# Side-chain replacements in a minibinder against a Legionella hydrogenase expression/formation protein

The target is a hydrogenase expression/formation protein from Legionella.

Target sequence: MNDIRVLGIGSPFGDDQVGWHVVNLLKQQIGPDSGQLLITACDRPGTRILELMRSADKVFLIDAVMTGAPAGTLHYLKNEEIISFTNGLSTHGIGIIDAIEIGKALNELPKQIILYGIEIENVSKDFKLSKTLRRSIEETVDGLVKEIHDLLKIPK

Starting binder sequence: SEQEELDKAQKIIIKIGDKYQDKIEDSDNLEEKLEAAKKYMEELDELIKGYPGGPEHPELKRILREVKEEADKYYKEEREKLKKEKKK

All structures and outcomes here are computed rather than measured, with each effect judged from a predicted interface.

## E66R

The takeaway for E66R is that predicted binding deteriorates relative to the starting binder, our initial working design. Binder E66, on helix 3, lies against target F13 and forms a salt bridge with target R44. Arginine reverses the charge, probably turning that attraction into repulsion, although the mutant cannot be placed reliably on the target. E66 stays.

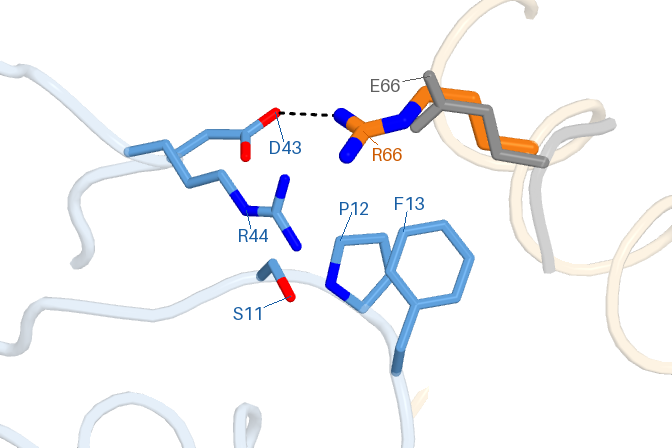
E66R near target P12, F13, D43 and R44, with the old side chain gray, the new one orange and target residues blue. In every panel, a dashed line is a polar contact in that particular model; only those that persist from model to model count as bonds in the text.

## Q3H/I14V/E70P/Y74H

In summary, Q3H/I14V/E70P/Y74H is a large predicted setback. On binder helix 1, Q3 hydrogen-bonds to target T40 and the backbone of target A41, while I14 meets target H21 and N24. On helix 3, E70 and Y74 rest against target F13 and F127, respectively.

The mutant yields no trustworthy complex. Proline lacks a backbone amide hydrogen and may distort helix 3, but any of the replacements could contribute. None is kept.

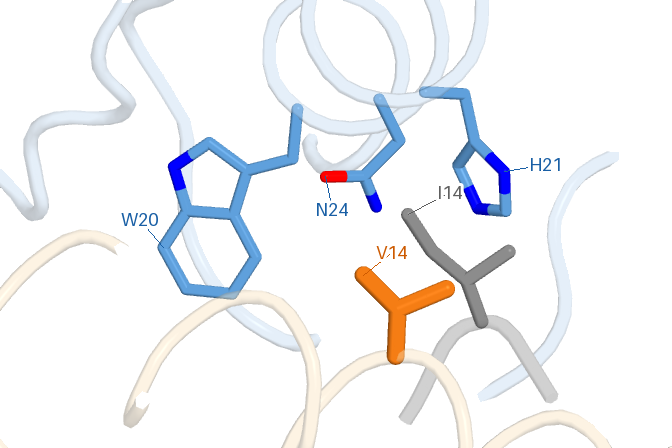
I14V, one replacement in this mutant, beside target W20, H21 and N24.

## Q10N/Q21N/E25Q/Y40H

The Q10N/Q21N/E25Q/Y40H mutant is predicted to lose affinity. On binder helix 1, Q10 touches target W20 and A41, Q21 hydrogen-bonds to target R134 and the backbone of target L129, and E25 pairs with target K128. Binder Y40, on helix 2, meets target F127.

The asparagines shorten the reach, glutamine removes a charge, and histidine offers a smaller, more polar ring. These possible costs cannot be separated, and the new contacts are uncertain. The working design is unchanged.

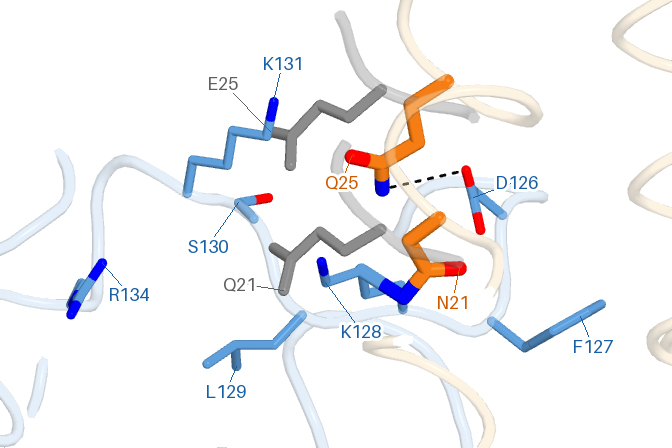
E25Q and Q21N beside the target stretch from D126 to K131 and target R134.

## Y74T

The model indicates that Y74T weakens the interface with the target. Binder Y74, on helix 3, leans against F127 in a target loop. No dependable placement emerges for the mutant, but threonine is probably too short to reproduce this contact between aromatic rings, and it is less suited to a helix. Y74 is retained.

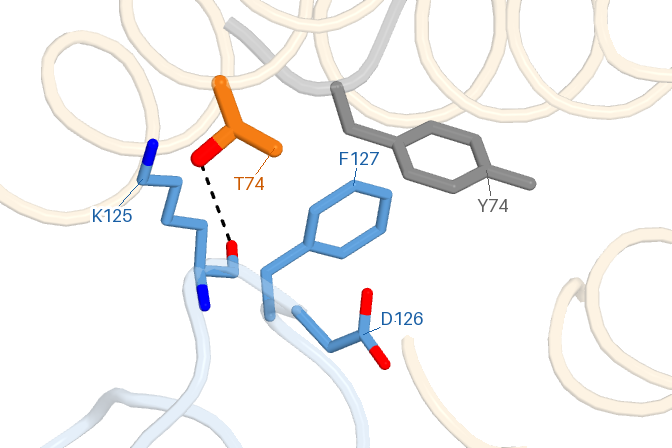
Y74T beside target K125, D126 and F127.

## A71F

As far as predicted binding goes, A71F is detrimental. Binder A71, on helix 3, already reaches target F127 with only a methyl group. A phenyl ring may crowd that close approach, though the mutant's geometry is too uncertain to confirm a clash. Alanine stays.

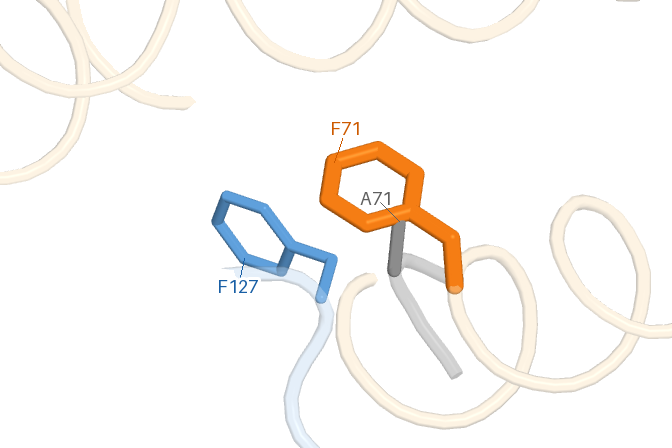
A71F beside target F127.

## E66Y

The takeaway for E66Y is that modelled binding deteriorates sharply. Tyrosine could in principle lie against target F13, as binder E66 does, but it cannot supply a negative charge to target R44. Lost charge and added bulk are plausible causes, with no reliable mutant complex to distinguish them. The replacement is dropped.

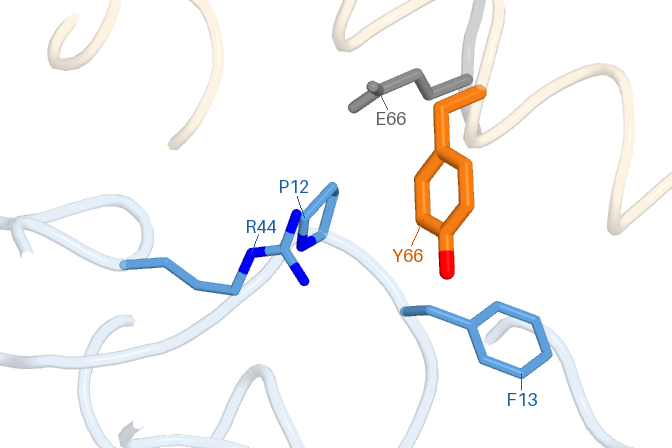
E66Y beside target P12, F13 and R44.

## D26Q

In summary, D26Q is a predicted setback. Binder D26, at the end of helix 1, forms a salt bridge with target K131. Glutamine is polar but neutral, so the result suggests that the charge pairing is useful, although the new side chain's contacts are unresolved. D26 remains.

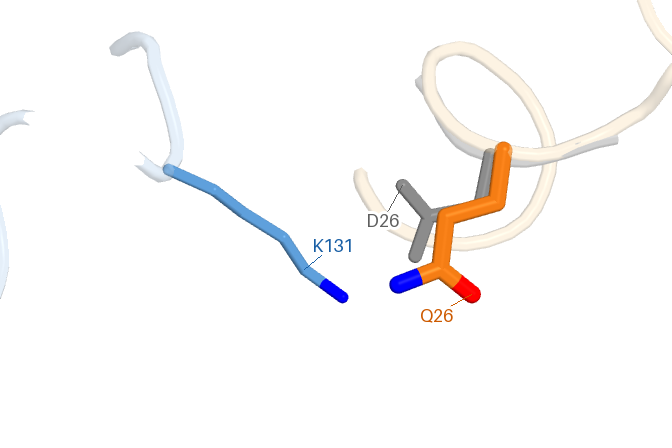
D26Q beside target K131.

## I14V

The I14V mutant is expected to lose affinity. Binder I14 sits against H21 and N24 on a target helix. Valine has one carbon fewer and may fill that space less well, though the model cannot position the mutant with confidence. This replacement is thus unfavorable alone, but falls short of explaining the larger loss in Q3H/I14V/E70P/Y74H. I14 is kept.

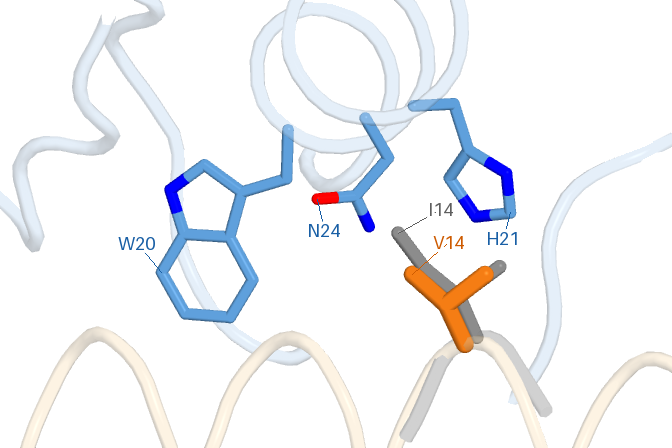
I14V alone, beside target W20, H21 and N24.

## E66H

According to the model, E66H greatly weakens the interface. Histidine is mostly neutral and cannot replace the salt bridge from binder E66 to target R44. Its own contacts are undetermined, but like tyrosine it fares worse than arginine, suggesting that a rigid ring fits poorly here. The working design keeps E66.

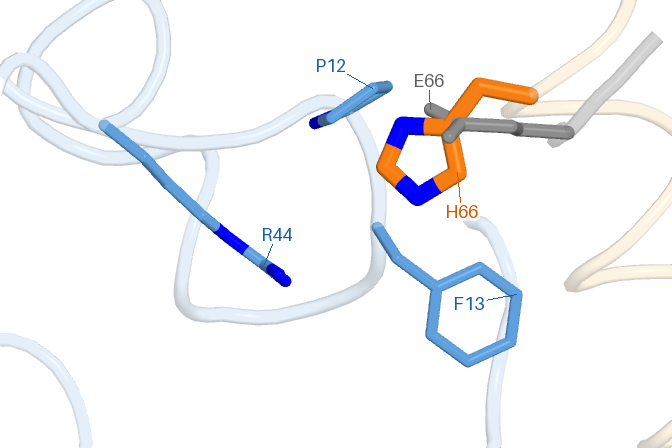
E66H beside target P12, F13 and R44.

## E70A

For predicted binding to the target, E70A is beneficial. Binder position 70, on helix 3, touches target F13 both before and after the replacement. Alanine probably suits this aromatic neighbor because it preserves contact without drawing a charged group out of water.

Elsewhere, target A41 exchanges its contact with binder Q10 for one with binder L6, and binder Q21 reaches target K131. E70A enters the working design.

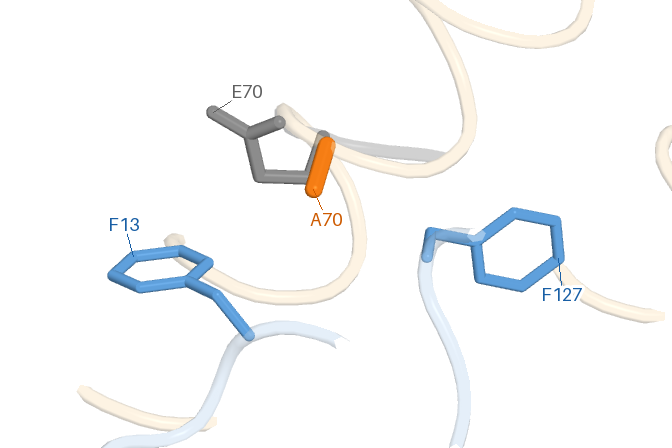
E70A beside target F13 and F127.

## E66D

The takeaway for E66D is that computed binding deteriorates greatly. Binder D66 still touches target F13 and is no longer close to the like charge of target D43, but the salt bridge to target R44 disappears. Aspartate is one methylene shorter than glutamate, so in this arrangement the negative charge apparently cannot reach its partner. The mutant is set aside.

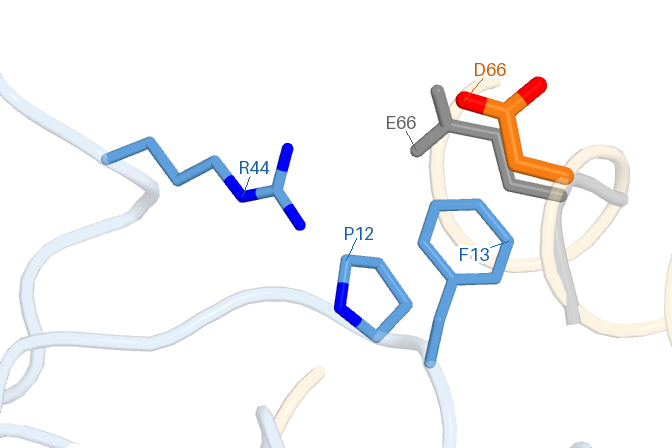
E66D beside target P12, F13 and R44.

## D7P/I13K/Q21H/E66Q

In summary, D7P/I13K/Q21H/E66Q is a major predicted setback. On helix 1 of the working design, D7 only grazes target K27, T40 and A41, and I13 brushes target P12, Q17 and W20. Binder Q21 hydrogen-bonds to the backbone of target L129, while binder E66 pairs with target R44.

Proline may disrupt the helix, lysine adds charge near nonpolar surface, histidine may miss the hydrogen bond, and glutamine cannot form a salt bridge. No credible complex emerges and no single cause is isolated. All are discarded.

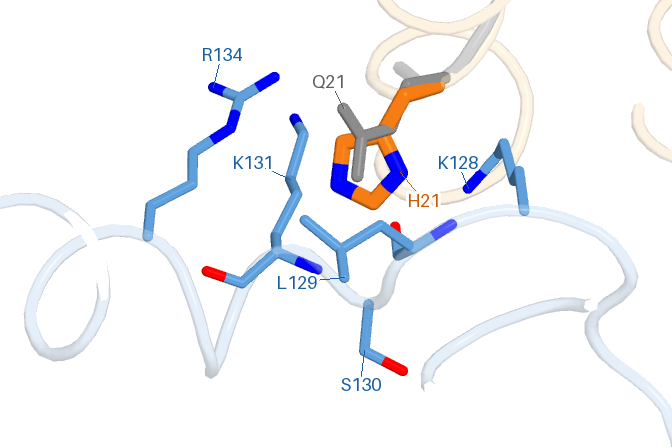
Q21H, with the mutant laid onto the working design's pose, near target K128, L129, S130, K131 and R134.

## K73F

The K73F mutant is predicted to keep about the same affinity. Neither lysine nor phenylalanine makes a persistent target contact from this position on binder helix 3, which probably explains why such different chemistry matters so little. The working design retains K73.

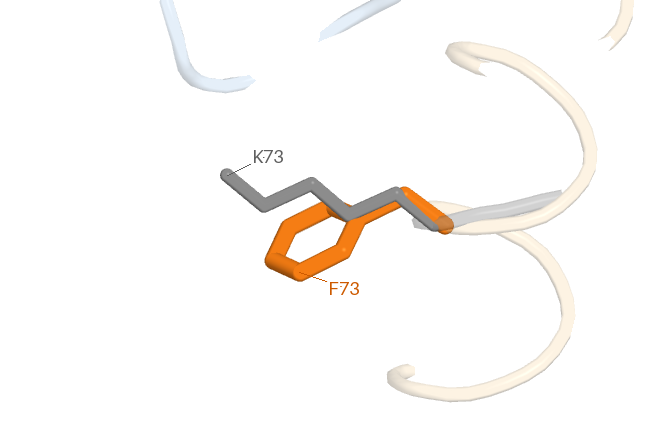
K73F, with no target residue close enough to be drawn.

## K11G

The model indicates that K11G weakens the interface. Binder K11, on helix 1, only skims target N24, and glycine makes no lasting contact. So small a contact change hardly explains the result. Glycine's flexibility may instead destabilize the helix that presents binder Q10 and I14. K11 stays.

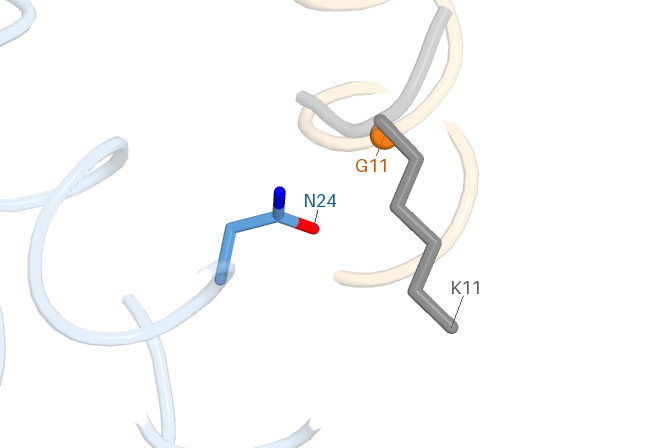
K11G beside target N24.

## Q10F/E25D/R62K/E66D

As far as predicted binding goes, Q10F/E25D/R62K/E66D is beneficial. Where binder Q10 touches target W20, F10 spreads across target W20, A41 and C42, a patch that plausibly suits a hydrophobic ring. On helix 3, binder K62 preserves the salt bridge to target D43 without R62's close approach to positively charged target R44.

There are losses too. Binder D25 gives up E25's contacts with target K128, S130 and K131, and binder D66 still meets target F13 but no longer pairs with target R44. The binder shifts, its L6 leaving the patch now covered by F10 and its D7 gaining a hydrogen bond to target T40.

E66D is strongly unfavorable alone, so the other replacements or the shift apparently offset its cost, although none can be credited individually. The whole set joins the working design.

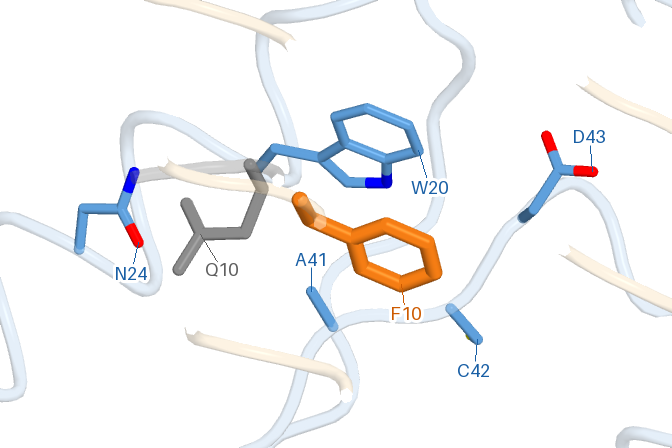
Q10F beside target W20, N24, A41, C42 and D43.

## E59R

The takeaway for E59R is that predicted binding deteriorates severely. Binder E59, on helix 3, hydrogen-bonds to the backbone of target D43. Arginine trades this bond for a salt bridge with that residue, but also approaches the like charge of target R48.

Meanwhile, binder K62 loses its salt bridge to target D43, and binder E77 loses its pairing with target K125. The new charge pair seems to cost more than it supplies. E59 is retained.

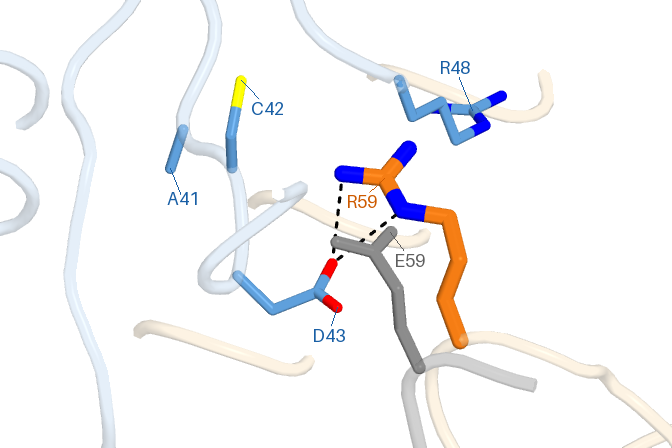
E59R beside target A41, C42, D43 and R48.

## I63L

In summary, I63L is a large computed setback. Binder I63, on helix 3, nestles against target P12, W20 and D43. Leucine has the same size but branches farther from the backbone. The mutant has no reliable placement, so a requirement for isoleucine's particular shape remains an inference. I63 stays.

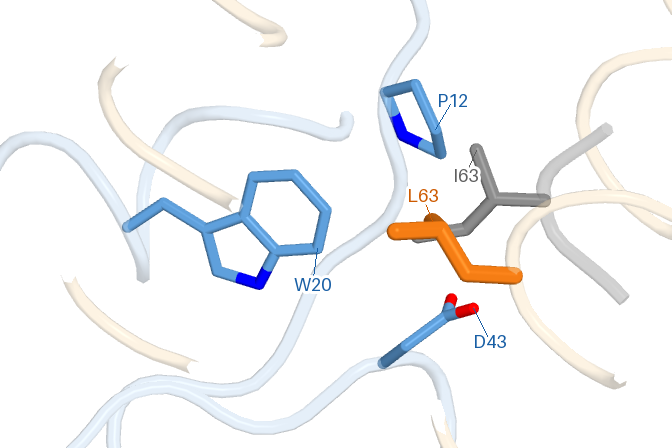
I63L beside target P12, W20 and D43.

## D18L

The D18L mutant is predicted to gain affinity. Binder D18, on helix 1, lies against target K128, whereas leucine meets target H21 as the binder shifts. Its nonpolar side chain may extend the packing provided by binder I14, one helical turn away.

Binder I14 also gains contact with target N24, and binder Q21 regains its hydrogen bond to the backbone of target L129. These gains apparently outweigh changes at binder D7, which approaches negatively charged target D33 and loses packing against target T40 and a backbone hydrogen bond with target A41. D18L is carried forward.

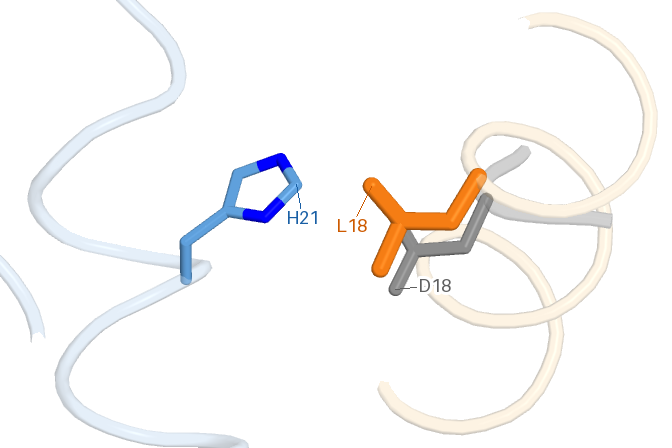
D18L beside target H21, with the old binder laid onto the new pose.

## Q10F/D18L/E25D/R62K/E66D/E70A

The best design overall carries these replacements, and its predicted binding is far better than that of the starting binder. In its confidently modelled interface, binder D25 forms salt bridges with target K128 and K131, and binder D66 pairs with target R44. These links are absent when the aspartates first enter the working design, suggesting that a short side chain's reach depends on how the whole binder sits.

Final binder sequence: SEQEELDKAFKIIIKIGLKYQDKIDDSDNLEEKLEAAKKYMEELDELIKGYPGGPEHPELKKILRDVKEAADKYYKEEREKLKKEKKK

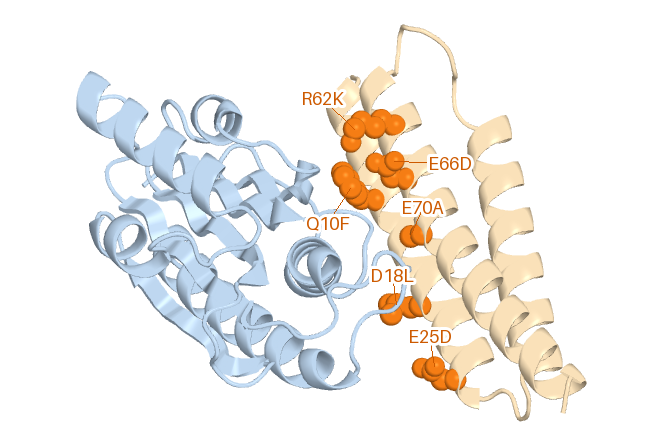
The whole final complex, with the target pale blue, the binder pale orange and side chains that differ from the start as orange spheres.

## What this target wants from a binder

The predictions favor closely fitted nonpolar side chains flanked by complementary charges. On binder helix 1, F10, I14 and L18 cover the target surface around W20, H21 and N24, although F10 is supported only as part of a group. On helix 3, the preferences are isoleucine at 63, alanine at 70 and 71, and an aromatic tyrosine at 74, facing the target loops that carry P12, F13 and F127.

Among polar contacts, the predictions favor an acid at binder position 66 that can reach target R44, and acidic residues at the end of helix 1, facing target K128, K131 and R134. The best design also keeps E59, a positive charge at 62 for target D43, and hydrogen bonds from its Q3 and Q21 to target T40 and the backbone of target L129, respectively.

The predictions disfavor rings or positive charge at binder position 66, arginine at 59, leucine at 63, bulk at 71, smaller side chains at 14 and 74, and loss of charge at 26. Glycine at 11 is also unfavorable, as are both combinations that put proline into a helix. Even conservative replacements need testing in context, since the same one can lower predicted binding alone and belong to an improved design in combination.